An arginine on one helix of the target, a nuclear transport factor 2 family protein from Methanocorpusculaceae, sits against the third heavy-chain loop of the starting antibody Fv. Every structure and outcome here comes from computer prediction, and none from experiment.

Target: MMKPPVQSEEEISKTLLSLLDAYETADIVGIQRYMSRDVDIHVHELNLRGCAAFFKIYHPEKITLSDFSVKTLGDVGWGYGTITRKNSVMHFSTVFKKKRNHEWKMVHLHLSDACL

Starting design: VH: EVQLVESGGGLVQPGGSLRLSCAASEITFNDGYMRWVRQAPGKGLEWVSDIYGRDLTSYADSVKGRFSISRDNSKNTMYLQMSDLRAEDTAVYYCARDQGPGHQLLDVWGQGTTVTVSS VL: DIQMTQSPASLSASVGDRVTISCQASQDIDYDVNWYQHKPGRAPKLLIFDADYLGTGVPSRFSGSGSGTHFTLTISSLQPEDIATYYCLQNNDWKFTFGGGTKVEIK

The two are predicted to dock like this:
């Protein structure tokens, strides 16, 4: 049996990079297409329930991705990595869900300081 | 930005064949779906076929067995080979895709190419 | 396949009128509806995606709403350049289906 292509992990990686680019450039449509309407975002003590809540505090800024590791099982992808924003290094974990139409969307993001 | 240009439309007799092309800027074979959508005179938009990557294809029931979608990544071009054409295949044929990864939006469309099946 | 039933088939309204177009899905499709504007001789243009998100560069007089099986497109103040046929599209399944279209005219 031939091994299937590693398309899901590549698609999630492309989606995350596209989401970060949209974030940096204030591309609202780009953010909306890659983020679930019901996304949960946890940053320090802030818990944002939904894409609408995220946009109330959103400001474009440069985010540099330095690490990212992702695995998939069926329609779920999960990963973790490291980003840099405003000279602050942060660790993150994230969950993506593939919809019936094969679109990957971020459904969960947790950011914590890397400390130091 | 990705731009799409269709070509290959024309007048053809019933039972005939025609190949449509959709040339795309900066597309790789793994860069999402490419789709054909048509509009018959006086009718609405109808999905016809799509291709993901090199070989994941699907077809509307109305064209299955008669149309074949394919992709040539060296030319950044998608094709629709139409065979056994019928009067009801008369339409403007559009190619469409998403600007970025994925296929939710269909926000990039070509201008269309016209196929007329008539004696 | 998921069927999209669009109504009305056509309508006529005055400049400045509020216009509402409906789509009904044959099954629950969550928020997976896009709306397109199509003028003859032109490429279709994305107006609304994911039921209520505005496409890039689309005037704010366009809005979408709905979830599950019933969806609407609203033009809050019809303008002369809005003469077109409008289509809903479900993308809940990778086999996309369009509604039948609504032709909008200025009277």
């Amino acid at each position: 049996m031939m091994k299937p292509p590693v398309q899901s992990e590549e698609e999630i990686s492309k989606t995350l990079l596209s989401l970060l680019d949209a974030y940096e450039t204030a591309d609202i449509v780009g953010i909306q297409r890659y983020m679930s309407r019901d996304v949960d975002i946890h940053v320090h003590e802030l818990n944002l329930r939904g894409c609408a809540a995220f946009f109330k505090i959103y400001h474009p800024e440069k985010i540099t991705l330095s690490d990212f590791s992702v695995k998939t099982l069926g329609d779920v992808g999960w990963g973790y990595g490291t980003i840099t924003r405003k000279n602050s290094v942060m660790h993150f974990s994230t969950v993506f869900k593939k919809k019936r139409n094969h679109e990957w969307k971020m459904v969960h993001l947790h950011l914590s300081d890397a400390c130091l | 930005e990705v731009q799409l240009v269709e070509s290959g439309g024309g007048l053809v007799q019933p039972g005939g064949s025609l190949r449509l092309s959709c040339a795309a800027s900066e597309i790789t074979f793994n860069d999402g779906y490419m789709r054909w959508v048509r509009q018959a005179p006086g009718k609405g938009l109808e999905w016809v076929s799509d291709i993901y990557g090199r070989d994941l294809t699907s077809y509307a029931d109305s064209v299955k067995g008669r149309f074949s979608i394919s992709r040539d990544n060296s030319k950044n071009t998608m094709y629709l080979q139409m065979s056994d054409l019928r009067a009801e295949d008369t339409a403007v044929y559009y190619c469409a895709r998403d600007q970025g990864p994925g296929h939710q939006l269909l926000d990039v469309w070509g201008q269309g190419t016209t196929v007329t099946v008539s004696s | 396949d998921i069927q999209m039933t669009q109504s009305p088939a056509s309508l006529s309204a005055s400049v400045g009128d509020r216009v509402t177009i409906s789509c009904q899905a044959s099954q629950d499709i969550d928020y997976d509806v896009n709306w397109y504007q199509h003028k003859p001789g032109r490429a279709p243009k994305l107006l609304i995606f994911d039921a209520d998100y505005l496409g890039t560069g689309v005037p704010s007089r366009f809005s979408g709403s709905g979830s599950g099986t019933h969806f609407t497109l609203t033009i809050s103040s019809l303008q002369p350049e809005d003469i077109a046929t409008y289509y809903c599209l479900q993308n809940n399944d990778w086999k996309f289906t369009f509604g039948g279209g609504t032709k909008v005219e200025i009277k």

Numbering runs sequentially along each chain. Binder residues are marked VH or VL, and unmarked residues are the target's. That arginine, R33, forms a salt bridge with VH D98, while VL aspartates pair with R37, K99 and K105.

## Design 1

What does VH H103→N do in CDR-H3?

Prediction: Affinity is higher, and this becomes the running best. Asparagine gives up histidine's packing on E103 but keeps the hydrogen bonds with the N101 and E103 backbone region. A small polar group seems sufficient, and VH Y52 gains packing on E11.

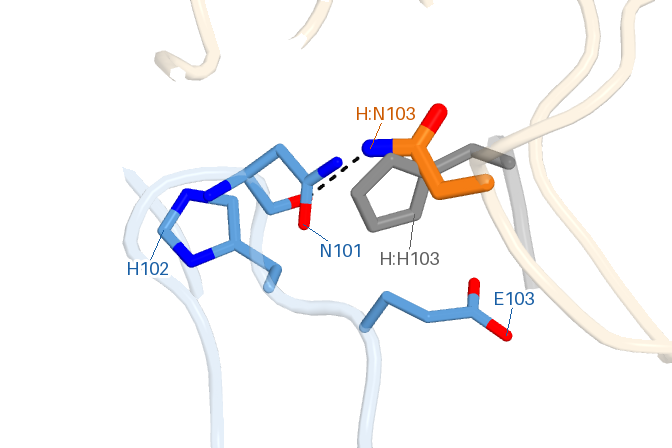
VH H103→N beside N101, H102 and E103, with the old side chain gray, the new one orange and target residues blue. Each close-up shows one of several predicted models, with close polar atoms joined by dashes; the text follows the consensus of the predictions, so the two can differ.

## Design 2

How does the neighboring VH G102→P fare?

Prediction: It comes out far behind. Both residues only graze the target, but VH N103 loses its hydrogen bonds to N101 and E103. Proline's rigid ring probably distorts the loop.

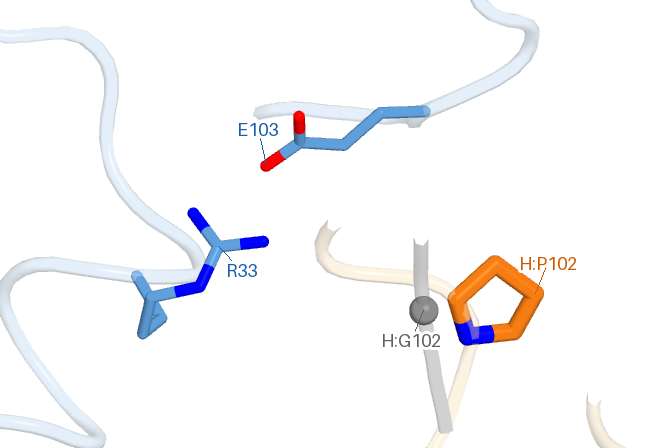
VH G102→P near R33 and E103.

## Design 3

What happens with VH Q104→G, VL G55→M and VL N92→D together?

Prediction: Affinity is higher, so all three carry forward. In CDR-L2, methionine packs on V29, which glycine hardly reached. In CDR-L3, aspartate turns a hydrogen bond with R100 into a salt bridge. VH G104 gives up the hydrogen bond to K105, which now pairs with VL D50. No mutation can be credited alone.

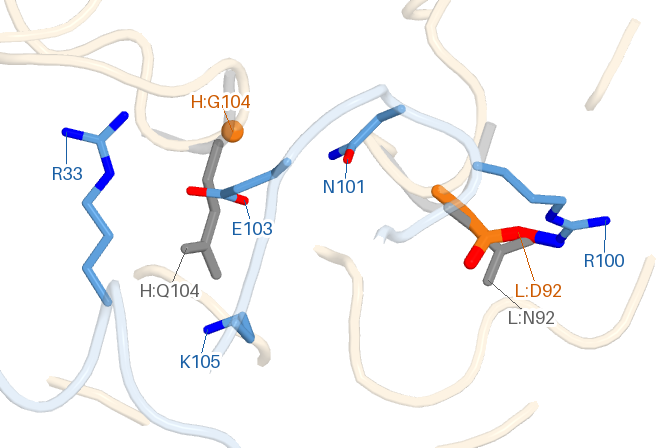
VH Q104→G and VL N92→D among R33, R100, N101, E103 and K105.

## Design 4

What about VH D98→T, VH L105→F and VL Y53→S?

Prediction: Binding is sharply diminished. Threonine loses the salt bridge and packing with R33, and serine loses tyrosine's packing on Q32 and R37. Phenylalanine rests on R33 as leucine did, making the other two the likelier causes.

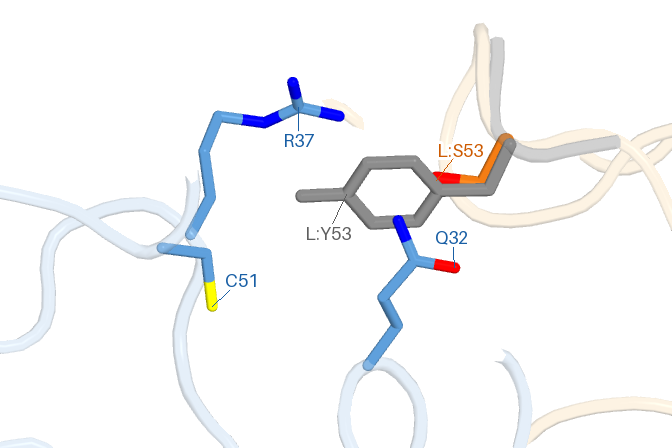
VL Y53→S near Q32, R37 and C51.

## Design 5

How does VL D93→W change things in CDR-L3?

Prediction: Affinity is lower. Tryptophan packs on R100, whereas aspartate only brushed N101. The added contact does not explain the decline, though removing a negative charge near an arginine may.

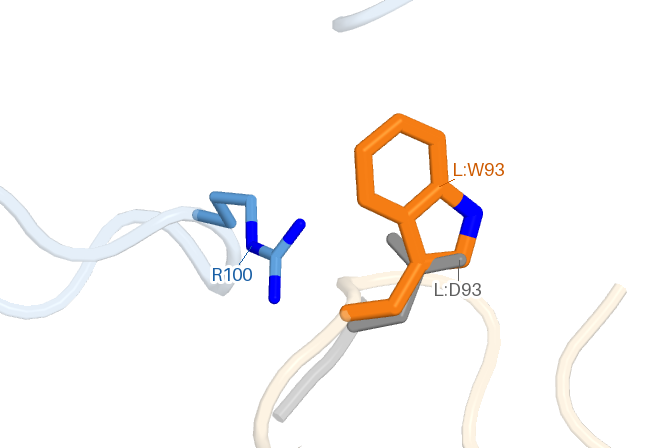
VL D93→W beside R100.

## Design 6

Does VH L56→S matter in CDR-H2?

Prediction: It comes out ahead and becomes the running best. Neither residue touches the target consistently, so the contacts offer no explanation.

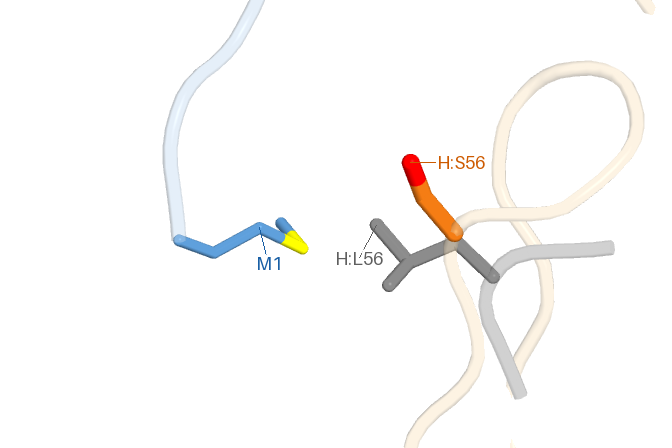
VH L56→S, with the target's M1.

## Design 7

What follows from VH S58→N, VH Q99→R and VL V33→L?

Prediction: Affinity is much lower. VH position 99 loses its backbone hydrogen bond to R33, as does VH P101, and the salt bridge from VH D31 to K14 disappears. The other mutated positions make no lasting target contact, and the cause cannot be isolated.

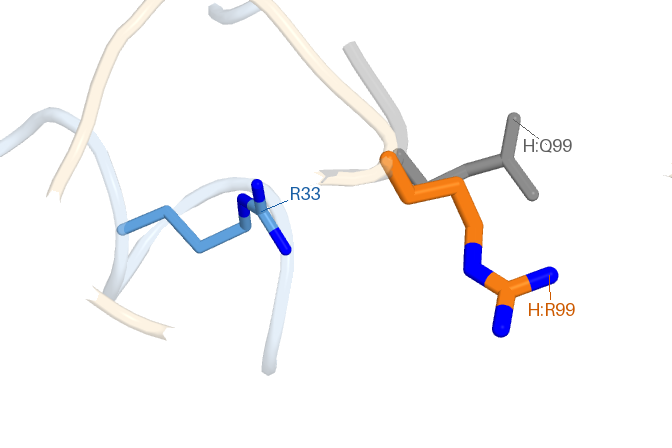
VH Q99→R near R33.

## Design 8

What is the effect of VL N91→T in CDR-L3?

Prediction: Affinity is about the same, and the running best stays. The backbone hydrogen bond with N101 persists, suggesting that either small, neutral side chain will do.

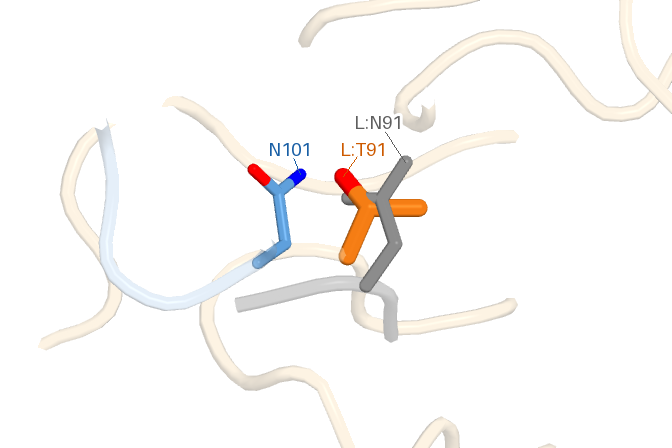
VL N91→T beside N101.

## Design 9

How do VH Y52→M, VH S56→N and VL T56→Q fare?

Prediction: The combination diminishes binding. In CDR-H2, tyrosine packed on Q7 and E11 and hydrogen-bonded to E11, while methionine, lacking ring and hydroxyl, scarcely meets either. That is the likeliest cause, since the other positions make little or no contact.

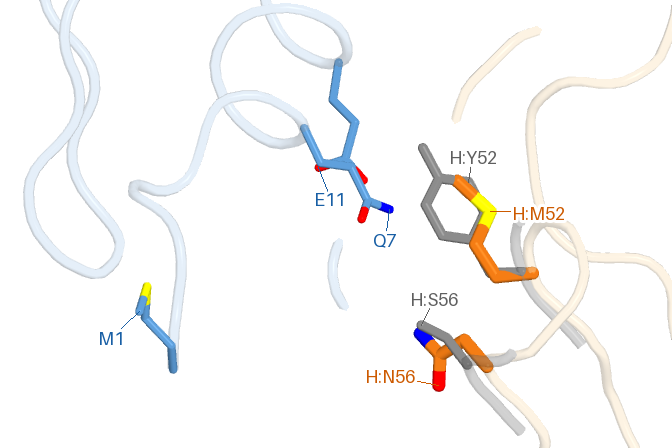
VH Y52→M and VH S56→N, with M1, Q7 and E11.

## Design 10

What does VL Y53→E do in CDR-L2?

Prediction: It falls far behind. Glutamate packs on Q32 and adds a hydrogen bond there, but loses the packing on R37. Hydrogen bonds from VH Y52 to E11 and VH Q99 to R33 also vanish. A broad ring apparently serves here better than another negative charge.

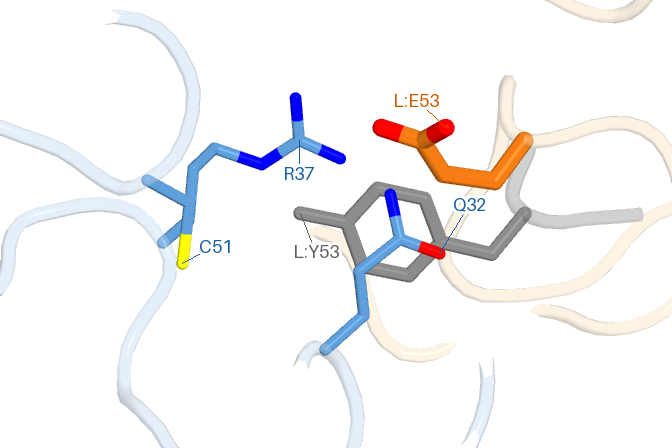
VL Y53→E near Q32, R37 and C51.

## Design 11

What comes of adding a hydroxyl with the framework mutation VL F49→Y?

Prediction: Affinity is much lower. Tyrosine still packs on V29 and Q32 and gains a hydrogen bond to Q32, but no longer packs on R33. The hydroxyl may push the ring out of a snug position.

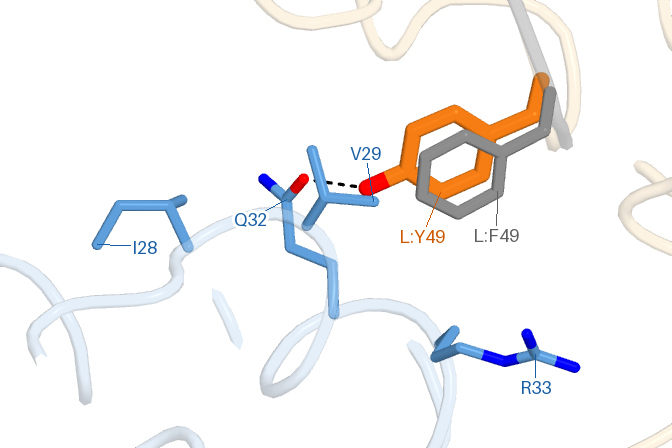
VL F49→Y among I28, V29, Q32 and R33.

## Design 12

How does VL N91→D compare?

Prediction: It greatly diminishes binding. The backbone hydrogen bond with N101 survives, but the new charge lies close to E103, and VH Q99 and VH P101 lose their hydrogen bonds to R33. Since neutral threonine is tolerated, repulsion is a plausible cause.

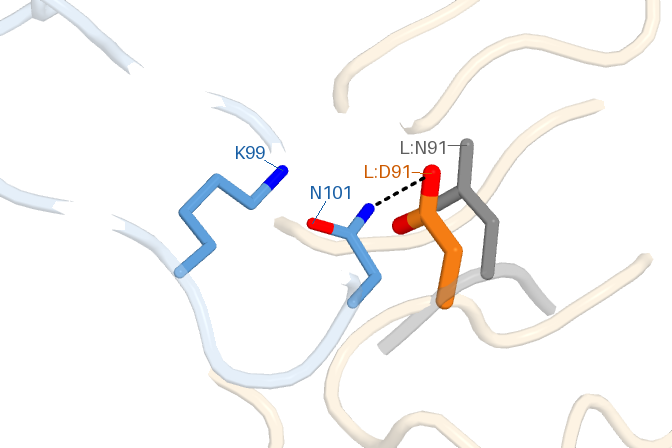
VL N91→D near K99 and N101.

## Design 13

Does VH N30→S make a difference in CDR-H1?

Prediction: It comes out roughly level and is not kept. Asparagine only skimmed K14 and serine has no regular contact, so little seems at stake.

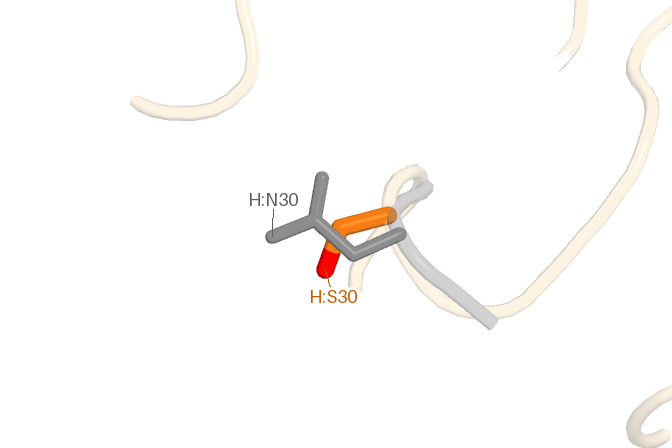
VH N30→S, with no target residue close enough to draw.

## Design 14

What results from VH D98→T, VL F49→T and VL D93→E?

Prediction: The design lands far behind. VH T98 again loses the salt bridge with R33, and VL T49 gives up the packing on V29, Q32 and R33. In the running best, VL D93 now forms a salt bridge with R100, whereas glutamate only packs there. Any of these losses could contribute.

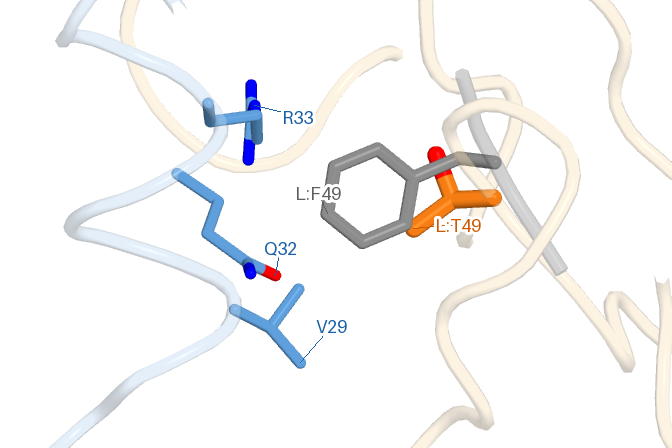
VL F49→T near V29, Q32 and R33.

## Design 15

What about VH R54→D, VH Q99→R and VL K95→P?

Prediction: Affinity is essentially unchanged, so the running best stands. VH D54 lightly brushes P4, P5 and V6, and VL P95, like the lysine, stays off the target. VH R99 again loses the backbone hydrogen bond to R33, so that loss alone probably does not explain design 7.

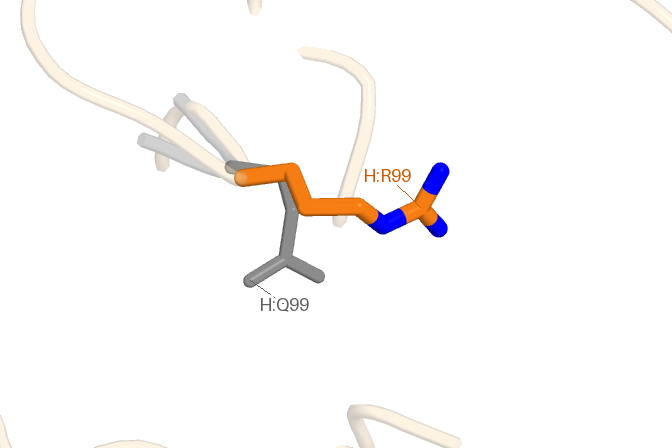
VH Q99→R, with no target residue close enough to draw.

## Design 16

What happens with VH N103→L, VL F49→Q and VL T56→L?

Prediction: Affinity is far lower, and the binder can no longer be placed reliably, leaving the new contacts unknown. Leucine cannot make the side-chain hydrogen bond from VH N103 to N101, and glutamine removes the VL F49 ring. Both are plausible causes, while VL T56 only grazed V29.

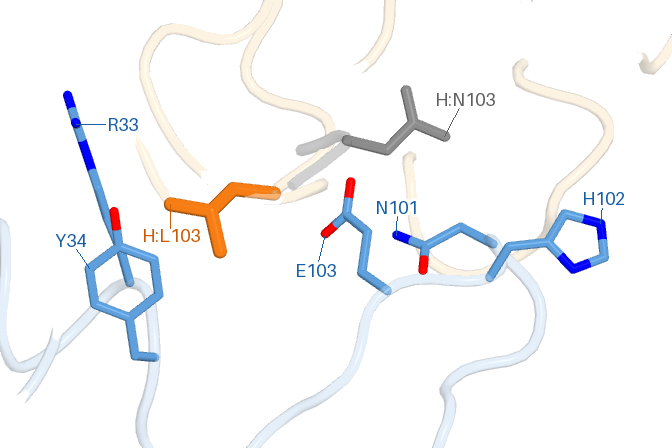
VH N103→L, with R33, Y34, N101, H102 and E103.

## The final design

Design 6 is the overall best, carrying VH L56→S, VH H103→N, VH Q104→G, VL G55→M and VL N92→D. Its interface is modelled with confidence, and its predicted affinity is much higher than the starting design's.

Final design: VH: EVQLVESGGGLVQPGGSLRLSCAASEITFNDGYMRWVRQAPGKGLEWVSDIYGRDSTSYADSVKGRFSISRDNSKNTMYLQMSDLRAEDTAVYYCARDQGPGNGLLDVWGQGTTVTVSS VL: DIQMTQSPASLSASVGDRVTISCQASQDIDYDVNWYQHKPGRAPKLLIFDADYLMTGVPSRFSGSGSGTHFTLTISSLQPEDIATYYCLQNDDWKFTFGGGTKVEIK

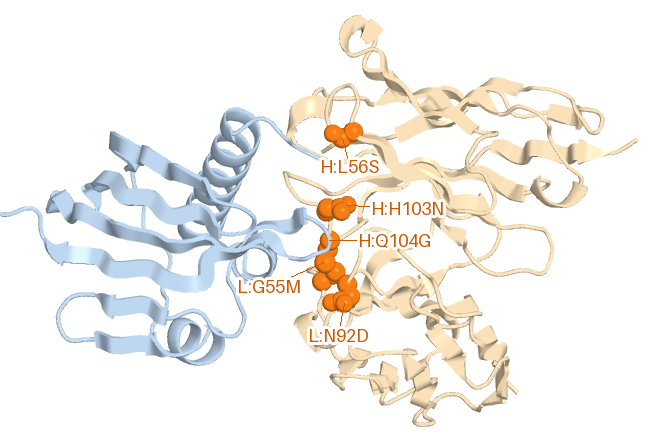
The whole final complex, with the target pale blue, the binder pale orange and side chains that differ from the start as orange spheres.

## What this target wants

The predictions favor surrounding R33 with an aspartate at VH 98, nonpolar packing from VH L105 and VL F49, and backbone hydrogen bonds from CDR-H3. That loop does well with glycine at VH 102 and a small hydrogen-bonding side chain at VH 103.

They also favor tyrosine at VL 53 against Q32 and R37, and probably at VH 52 against Q7 and E11. Aspartates at VL 32, 50, 52, 92 and 93 meet the basic residues R37, K99, R100 and K105. VL M55 covers V29, though it, VL D92 and VH G104 are supported only as a group. Serine is preferred to leucine at VH 56 for reasons that remain unclear.

The changes to avoid, by these predictions, are proline at VH 102, a negative charge at VL 91 near E103, tryptophan at VL 93, and replacing the rings at VL 49 or VL 53, even when the substitute adds a hydrogen bond.